Design review of an antibody Fv against a DUF5133 domain-containing protein

The target is a DUF5133 domain-containing protein from Actinomycetes: MLVPDPKVVRTLLTRYASLRIAQAEREKPQTAGELADVSRALCATMGASSVEEAIVKADALLTASRRAAGGDGDLSLAV

The starting Fv, with its heavy chain (HC) and light chain (LC) each numbered sequentially: VH: QVQLVQSGAEVKKPGASVKVSCKAFGYTFTSHDIHWVRQAPGQGLEWVGWIVIKYDVANYAQKFQGRVTMTRDTSISTAYMELSRLRSDDTAVYYCARQSNSGDDLDIWGQGTMVTVSS VL: DIQMTQSPSSVSASVGDRVTIACRASESVSSKLNWYQQRPGKAPQLLIYAASNLQSGVPSRFSGSGSGTDFTLTINSLQPEDFATYYCQQSKKKPWTFGGGTKLEIK

Predicted starting complex, target first:
Amino acid sequence: MLVPDPKVVRTLLTRYASLRIAQAEREKPQTAGELADVSRALCATMGASSVEEAIVKADALLTASRRAAGGDGDLSLAV
Amino acid sequence: QVQLVQSGAEVKKPGASVKVSCKAFGYTFTSHDIHWVRQAPGQGLEWVGWIVIKYDVANYAQKFQGRVTMTRDTSISTAYMELSRLRSDDTAVYYCARQSNSGDDLDIWGQGTMVTVSS
Amino acid sequence: DIQMTQSPSSVSASVGDRVTIACRASESVSSKLNWYQQRPGKAPQLLIYAASNLQSGVPSRFSGSGSGTDFTLTINSLQPEDFATYYCQQSKKKPWTFGGGTKLEIK
């Protein structure tokens, strides 16, 4: 399985977090629908069977990406 | 009328690539994921992968990883599957199928596209 | 990957008969089990979803049951149009996997 692009993973996770905050502030059907959509996208990206599993994998990937960038591994992430 | 209409049959030589299209009618294309399933002649069904149409993000069965790409063009409500470095055991009917909105089932199927790989 | 085993691989029966098709998963799929009917030369069609729910437009002579690892499709009072191959499919875990199929032949 190819490693997902950290930029894509970060975009999806940020979208997920924003929608979770919006849903917690006021429950709306359209927000619930958008949350379900991004959840499926996270699952597809991380090769996970649940959004909970996908978030764990996404966080681990982004943590490893930060260590590589801080460890002089990926200059595109340091910019 | 909800339906998926696929591109026509293809005959390819080993090593070539094929791109099958799947056009959606009668529903909001971005509201449903698309799966691809193949069936070799006289054989059963095999899941190839899926694409989350709204986000253009796909995931593939491990045996196709590196050889398959699933994409879509929302302006014409069309999904695509491209399979590269074809070999004779890729000969099959390739189906696109829509995932139901809130379920984990494939409720609408395209008519299938026969891809024949022969030397 | 979750392996799905169908039995029998084929069955020959008469109009009016009751036919039972079994599907077993290699690990629990809870109720995430679908059944498809594929008539010769046609695409599969969804018959039953989530183990026991009939898809819209499917005749009531079809029923599904089971949970966990063991599932059954039952066709009561078999009709000529039921000549087809039937596939179970688990949707608990990717990759989604299908049973090997059961070919139903009508005498």

All structures and binding outcomes here come from prediction, not measurement.

Step 1 is HC Y55->F/HC N59->Q/LC K93->V. HC Y55 rests against target L12, D37, V38 and A41, HC N59 hydrogen-bonds to the backbone of target A44, and LC K93 grazes target S49. Computed against the starting design, the set is strongly negative for binding. The variant has no reliable placement on the target, and the loss cannot be assigned to any one swap.

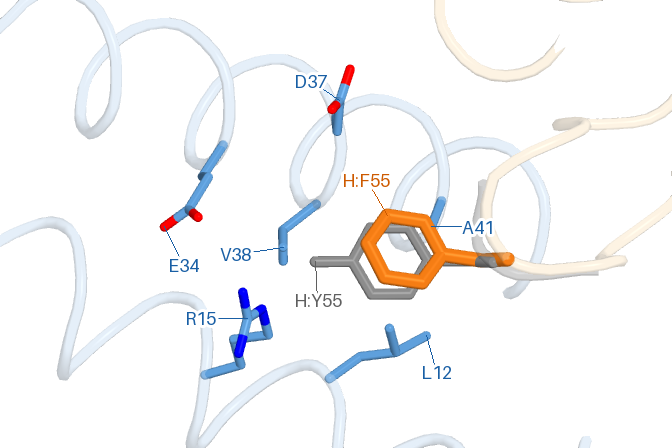
HC Y55->F, with the old side chain gray, the new one orange, and target L12, R15, E34, D37, V38 and A41 blue. In every panel, a dashed line is a polar contact in that particular model; a bond that most other predictions lack is treated as absent in the text.

Step 2 is HC W50->R/HC Y55->F, both in CDR-H2. HC W50 lies against target A44, and HC Y55 covers the helical patch around target V38. The predicted effect on binding is strongly negative. No dependable complex emerges. An arginine may be unwelcome near target R40, though the tyrosine's lost hydroxyl could also matter.

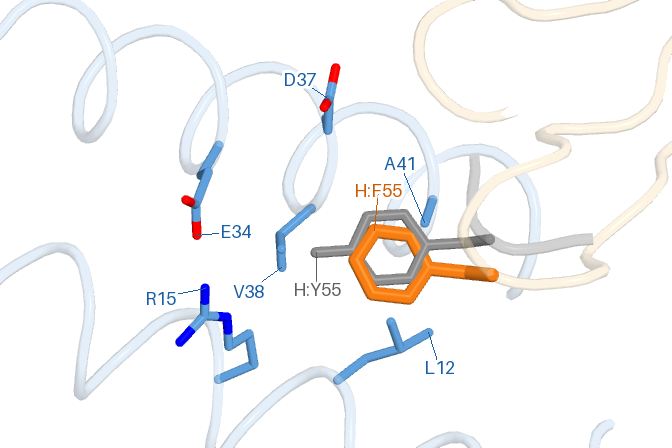
HC Y55->F beside target L12, R15, E34, D37, V38 and A41.

Step 3 is HC D104->W/LC K93->Y. HC D104, in CDR-H3, has no consistent contact, and LC K93, in CDR-L3, only brushes target S49. With the starting design as the baseline, the pair raises predicted affinity, and both swaps carry forward. LC Y93 now packs against target S49, while HC W104 finds no regular partner. Elsewhere, HC Y55 gains a hydrogen bond to target R15, HC W50 reaches target C43, and HC K54 comes near the like charge of R15. Better coverage of the S49 loop may help, but neither swap is tested alone.

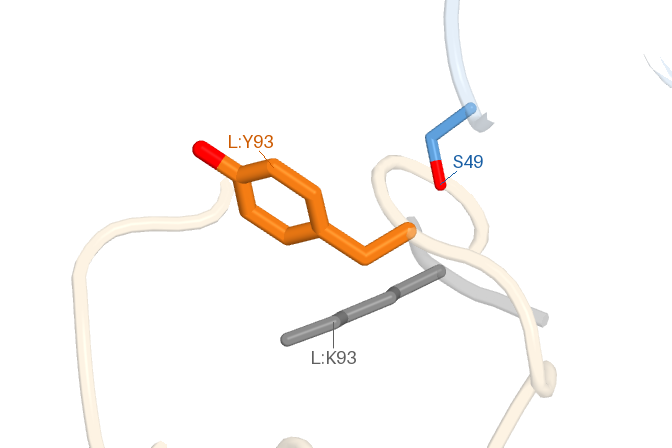
LC K93->Y beside target S49.

Step 4 is HC S102->D/LC K94->F. HC S102 has no lasting hold on the target, and LC K94 makes a backbone hydrogen bond to target S49. Computed against the best design so far, the pair is strongly negative for binding. With no trustworthy bound structure, the added acid in CDR-H3 cannot be separated from the added ring in CDR-L3.

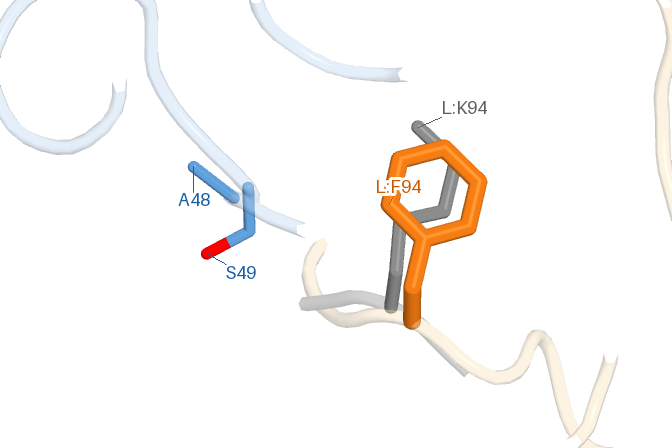
LC K94->F beside target A48 and S49.

Step 5 is HC W50->S, replacing a ring that lies against target C43 and A44. The effect on modelled binding is large and negative. The Fv no longer docks convincingly. Target A44 has only a methyl side chain, so a broad ring probably fills space over the helix that serine leaves empty. That would also fit the arginine result in step 2.

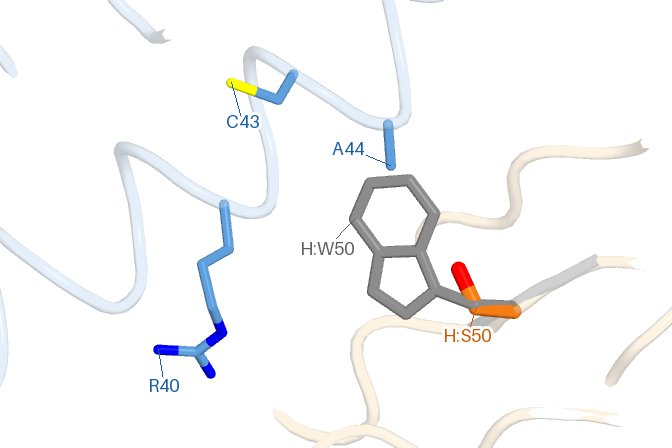
HC W50->S laid onto the earlier design's pose, with target R40, C43 and A44.

Step 6 is HC D56->N/HC S100->N/LC K94->F. Neither HC residue touches the target consistently, and LC K94 has its backbone hydrogen bond to target S49. Relative to the best design so far, the set raises predicted affinity, and all three swaps are kept. LC F94 retains that bond and adds packing against S49, while the new asparagines make no steady contact. HC W104 now meets target R40 and HC Q65 meets target L2, though HC W50 leaves target C43. The credit cannot be divided, but seeing LC F94 tolerated here suggests that HC S102->D is the trouble in step 4.

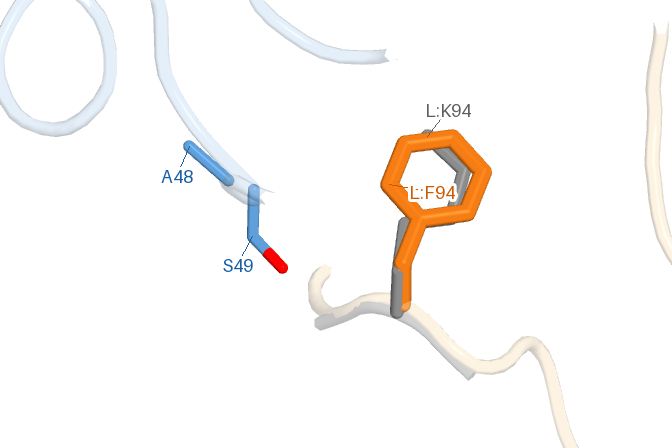
LC K94->F next to target loop residues A48 and S49.

Step 7 is HC K54->V/HC Y55->F. HC K54 forms a salt bridge with target D37 while sitting near target R15, and HC Y55 hydrogen-bonds to R15 from its patch on the helices. Computed against the best design so far, the pair is negative for binding. HC V54 still touches D37 and HC F55 keeps the ring's packing, but the salt bridge and hydrogen bond are gone. Together those polar links appear to be worth more than relief from the repulsion near R15.

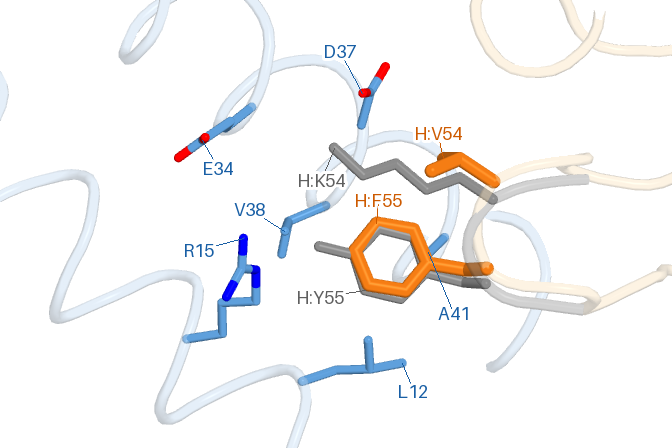
HC K54->V/HC Y55->F with target L12, R15, E34, D37, V38 and A41.

Step 8 is LC F94->M, at a residue that both packs against target S49 and makes a backbone hydrogen bond to it. The predicted effect on binding is strongly negative. LC M94 lies against target G47 and A48 instead. HC V57 moves from target A41 to A44 and T45, HC W50 regains target C43, and HC W104 loses target R40. A flexible hydrophobic chain seems a poor substitute for a flat ring against S49.

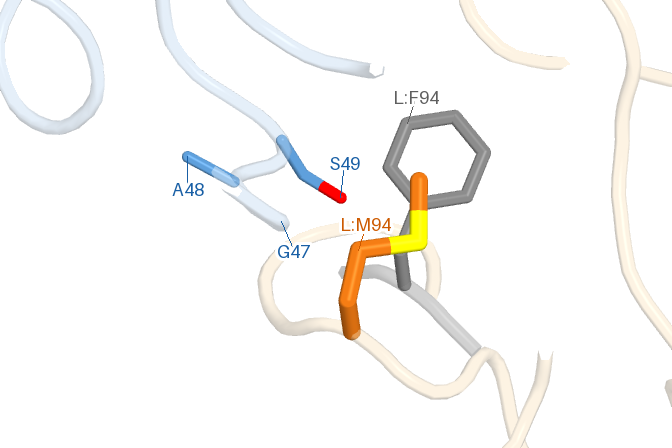
LC F94->M with target G47, A48 and S49.

Step 9 is HC D33->S/HC V52->I/HC W104->D. All three old residues touch target R40, with HC D33 forming a salt bridge and HC V52 also reaching target A41. With the best design so far as the baseline, the set sharply lowers predicted affinity. The Fv shifts: HC D104 takes over the bridge to R40, HC I52 leans on target D37, and HC S33 just skims D37. HC K54 trades target D37 for E34, and HC W50 comes off target A44. Pairing R40 from another position apparently does not make up for the disrupted CDR-H2 contacts.

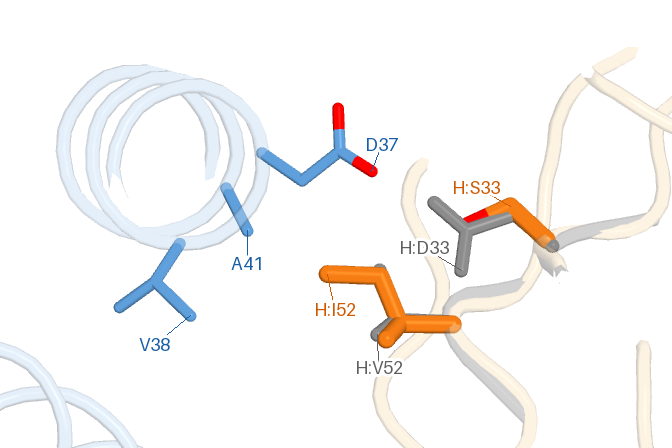
HC D33->S/HC V52->I, with the old binder laid onto the new pose, near target D37, V38 and A41.

Step 10 is HC D33->Q/HC A58->G/LC Y93->W. HC D33 pairs with target R40, HC A58 grazes target A44, and LC Y93 rests on target S49. Computed against the best design so far, the set is heavily negative for binding. No credible binding mode is found. Removing the charge opposite R40 is a plausible cause, although a more flexible backbone or a bulkier ring could contribute.

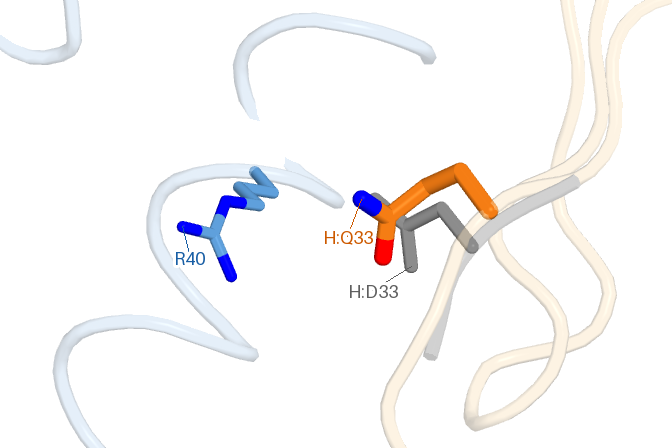
HC D33->Q beside target R40.

Step 11 is LC F94->R, exchanging the ring on target S49 for a long, positively charged side chain. The effect on predicted binding is negative. LC R94 keeps the backbone hydrogen bond but not the packing, and HC W50 picks up target C43. The missing ring contact again looks responsible, although the penalty is smaller than with methionine.

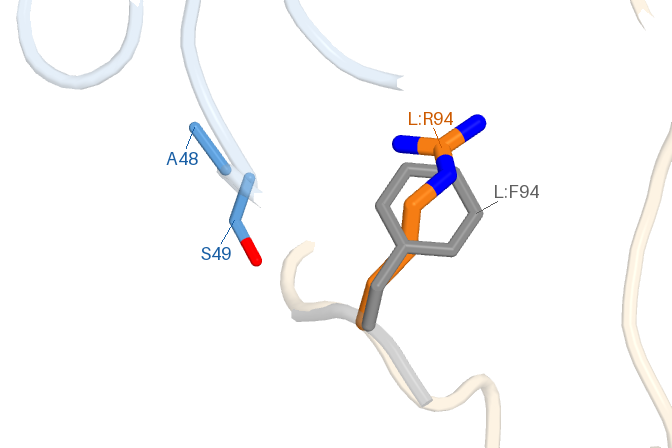
LC F94->R beside target A48 and S49.

Step 12 is HC Q99->M, at a CDR-H3 residue in marginal contact with target R40. Taking the best design so far as the baseline, the swap raises predicted affinity and carries forward. HC M99 is still only at the fringe of R40, but nearby HC N101 now packs against that arginine. The benefit may be indirect, with methionine helping to seat the loop.

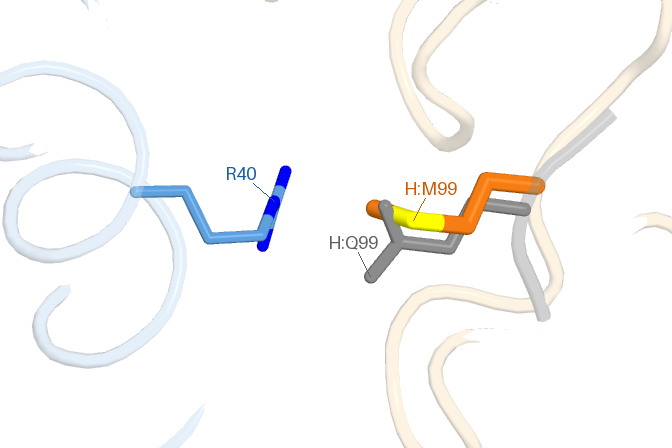
HC Q99->M beside target R40.

Step 13 is LC N53->S, at a CDR-L2 position with no regular target contact. Computed against the best design so far, the swap is essentially flat for binding and is not kept. Serine finds no partner either, which probably explains why exchanging these small polar residues matters so little.

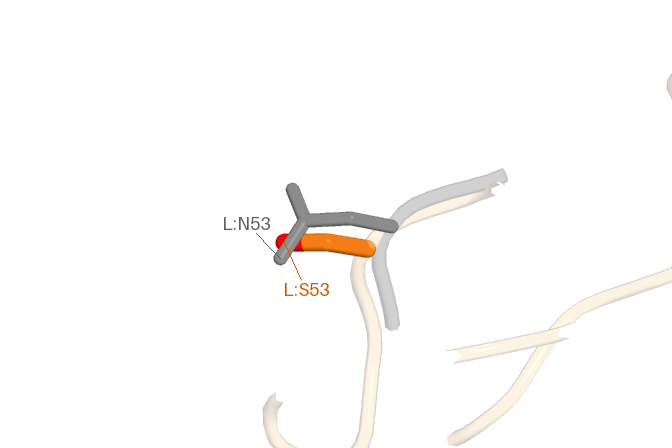
LC N53->S, with no target residue near enough to be drawn.

Step 14 is HC M99->D/LC F94->T. HC M99 brushes target R40, and LC F94 holds target S49 through packing and a backbone hydrogen bond. The modelled effect on binding is strongly negative. The bound arrangement is too uncertain to read. Loss of the LC ring fits the earlier results, and an acid near R40 evidently does not rescue it.

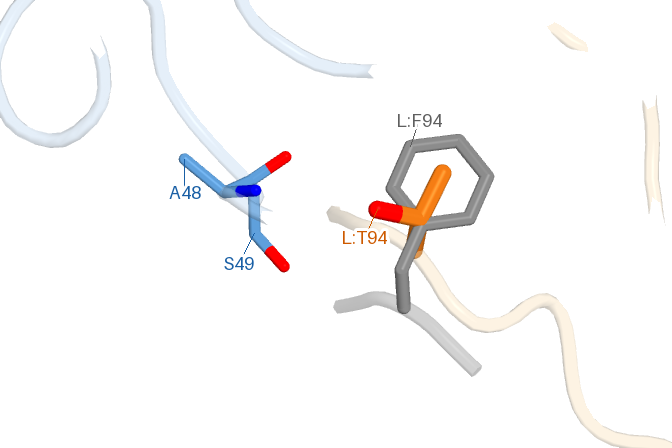
LC F94->T laid onto the earlier design's pose, with target A48 and S49.

Step 15 is HC V52->L/HC Y55->F/HC M99->Q. HC V52 sits on target R40 and A41, HC Y55 covers its helical patch and bonds to target R15, and HC M99 skims R40. Against the best design so far, the set greatly lowers predicted affinity. There is no reliable complex to inspect. The set undoes the helpful swap of step 12 and removes the hydroxyl that serves R15, so the part played by leucine is unknown.

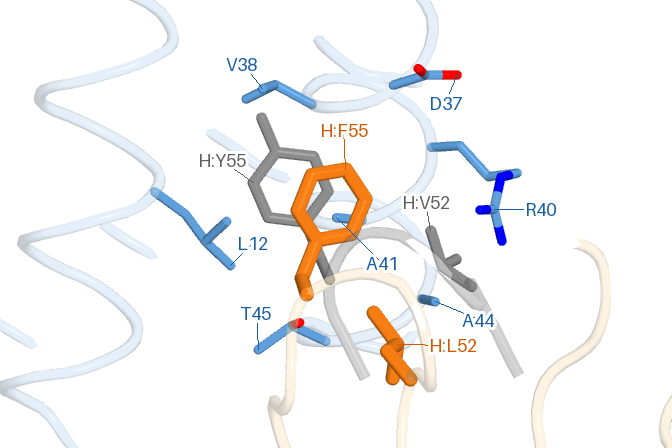
HC V52->L/HC Y55->F with target L12, D37, V38, R40, A41, A44 and T45.

Step 16 is LC F94->M again, replacing the ring on target S49 now that HC M99 is present. Computed against the best design so far, the swap is strongly negative for binding. This time the backbone hydrogen bond to S49 survives, and HC Q65 gains one to the backbone of target M1. Packing against S49 is lost here as in steps 8 and 11, making it the likeliest common cause.

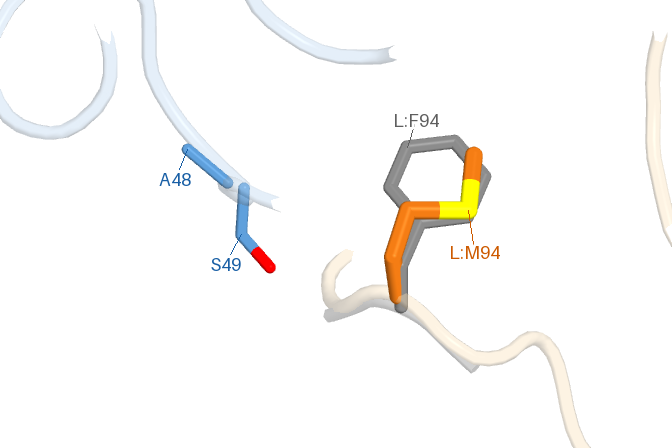
LC F94->M beside target A48 and S49.

Step 17 is HC N59->Q/HC M99->V. HC N59 touches target A44 and hydrogen-bonds to its backbone, while HC M99 lies at the edge of target R40. The predicted effect on binding is strongly negative. The Fv cannot be placed with confidence. Glutamine's extra methylene may misalign the backbone bond, which would also fit step 1, but the branched valine could instead disturb CDR-H3.

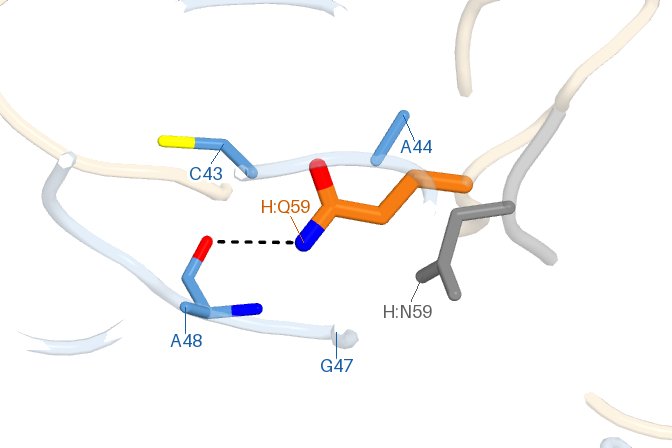
HC N59->Q with target C43, A44, G47 and A48.

The best design overall comes from step 12. It carries HC D56->N/HC Q99->M/HC S100->N/HC D104->W/LC K93->Y/LC K94->F, has a confidently modelled interface, and is predicted to bind far better than the start.

Its sequence is: VH: QVQLVQSGAEVKKPGASVKVSCKAFGYTFTSHDIHWVRQAPGQGLEWVGWIVIKYNVANYAQKFQGRVTMTRDTSISTAYMELSRLRSDDTAVYYCARMNNSGWDLDIWGQGTMVTVSS VL: DIQMTQSPSSVSASVGDRVTIACRASESVSSKLNWYQQRPGKAPQLLIYAASNLQSGVPSRFSGSGSGTDFTLTINSLQPEDFATYYCQQSKYFPWTFGGGTKLEIK

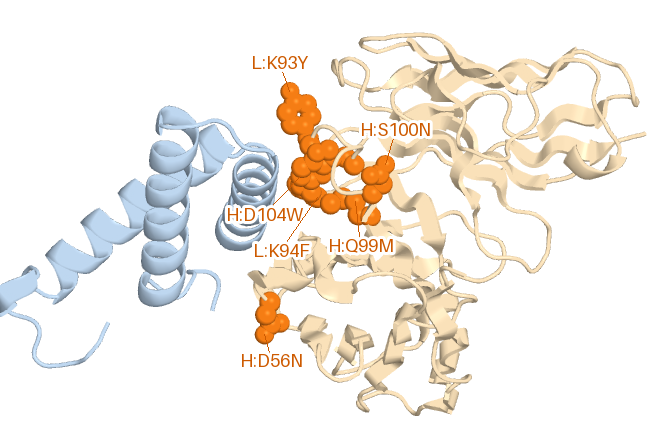
The whole final complex, with the target pale blue, the binder pale orange and the side chains that differ from the start as orange spheres.

On the target's helices, the predictions favor keeping the original CDR-H1 and CDR-H2 contacts. These are an acid at HC 33 opposite target R40, a lysine at HC 54 opposite target D37, and a tyrosine at HC 55 whose ring covers target L12, V38 and A41 while its hydroxyl reaches R15. They also include a compact valine at HC 52, a broad tryptophan at HC 50 over target A44, and a short amide at HC 59 for the backbone of A44. Only HC W50 is tested alone, so the rest are inferred from combined swaps and contacts.

Around that core, the predictions favor aromatic rings at LC 93 and LC 94 against target S49, with the firmest evidence for LC F94. They also favor methionine at HC 99, in a CDR-H3 that brings HC N101 and HC W104 against target R40. They argue against shrinking HC W50 or giving up the ring at LC 94 and, less directly, against removing the salt bridges, dropping the HC Y55 hydroxyl, lengthening HC N59 or placing an acid at HC 102.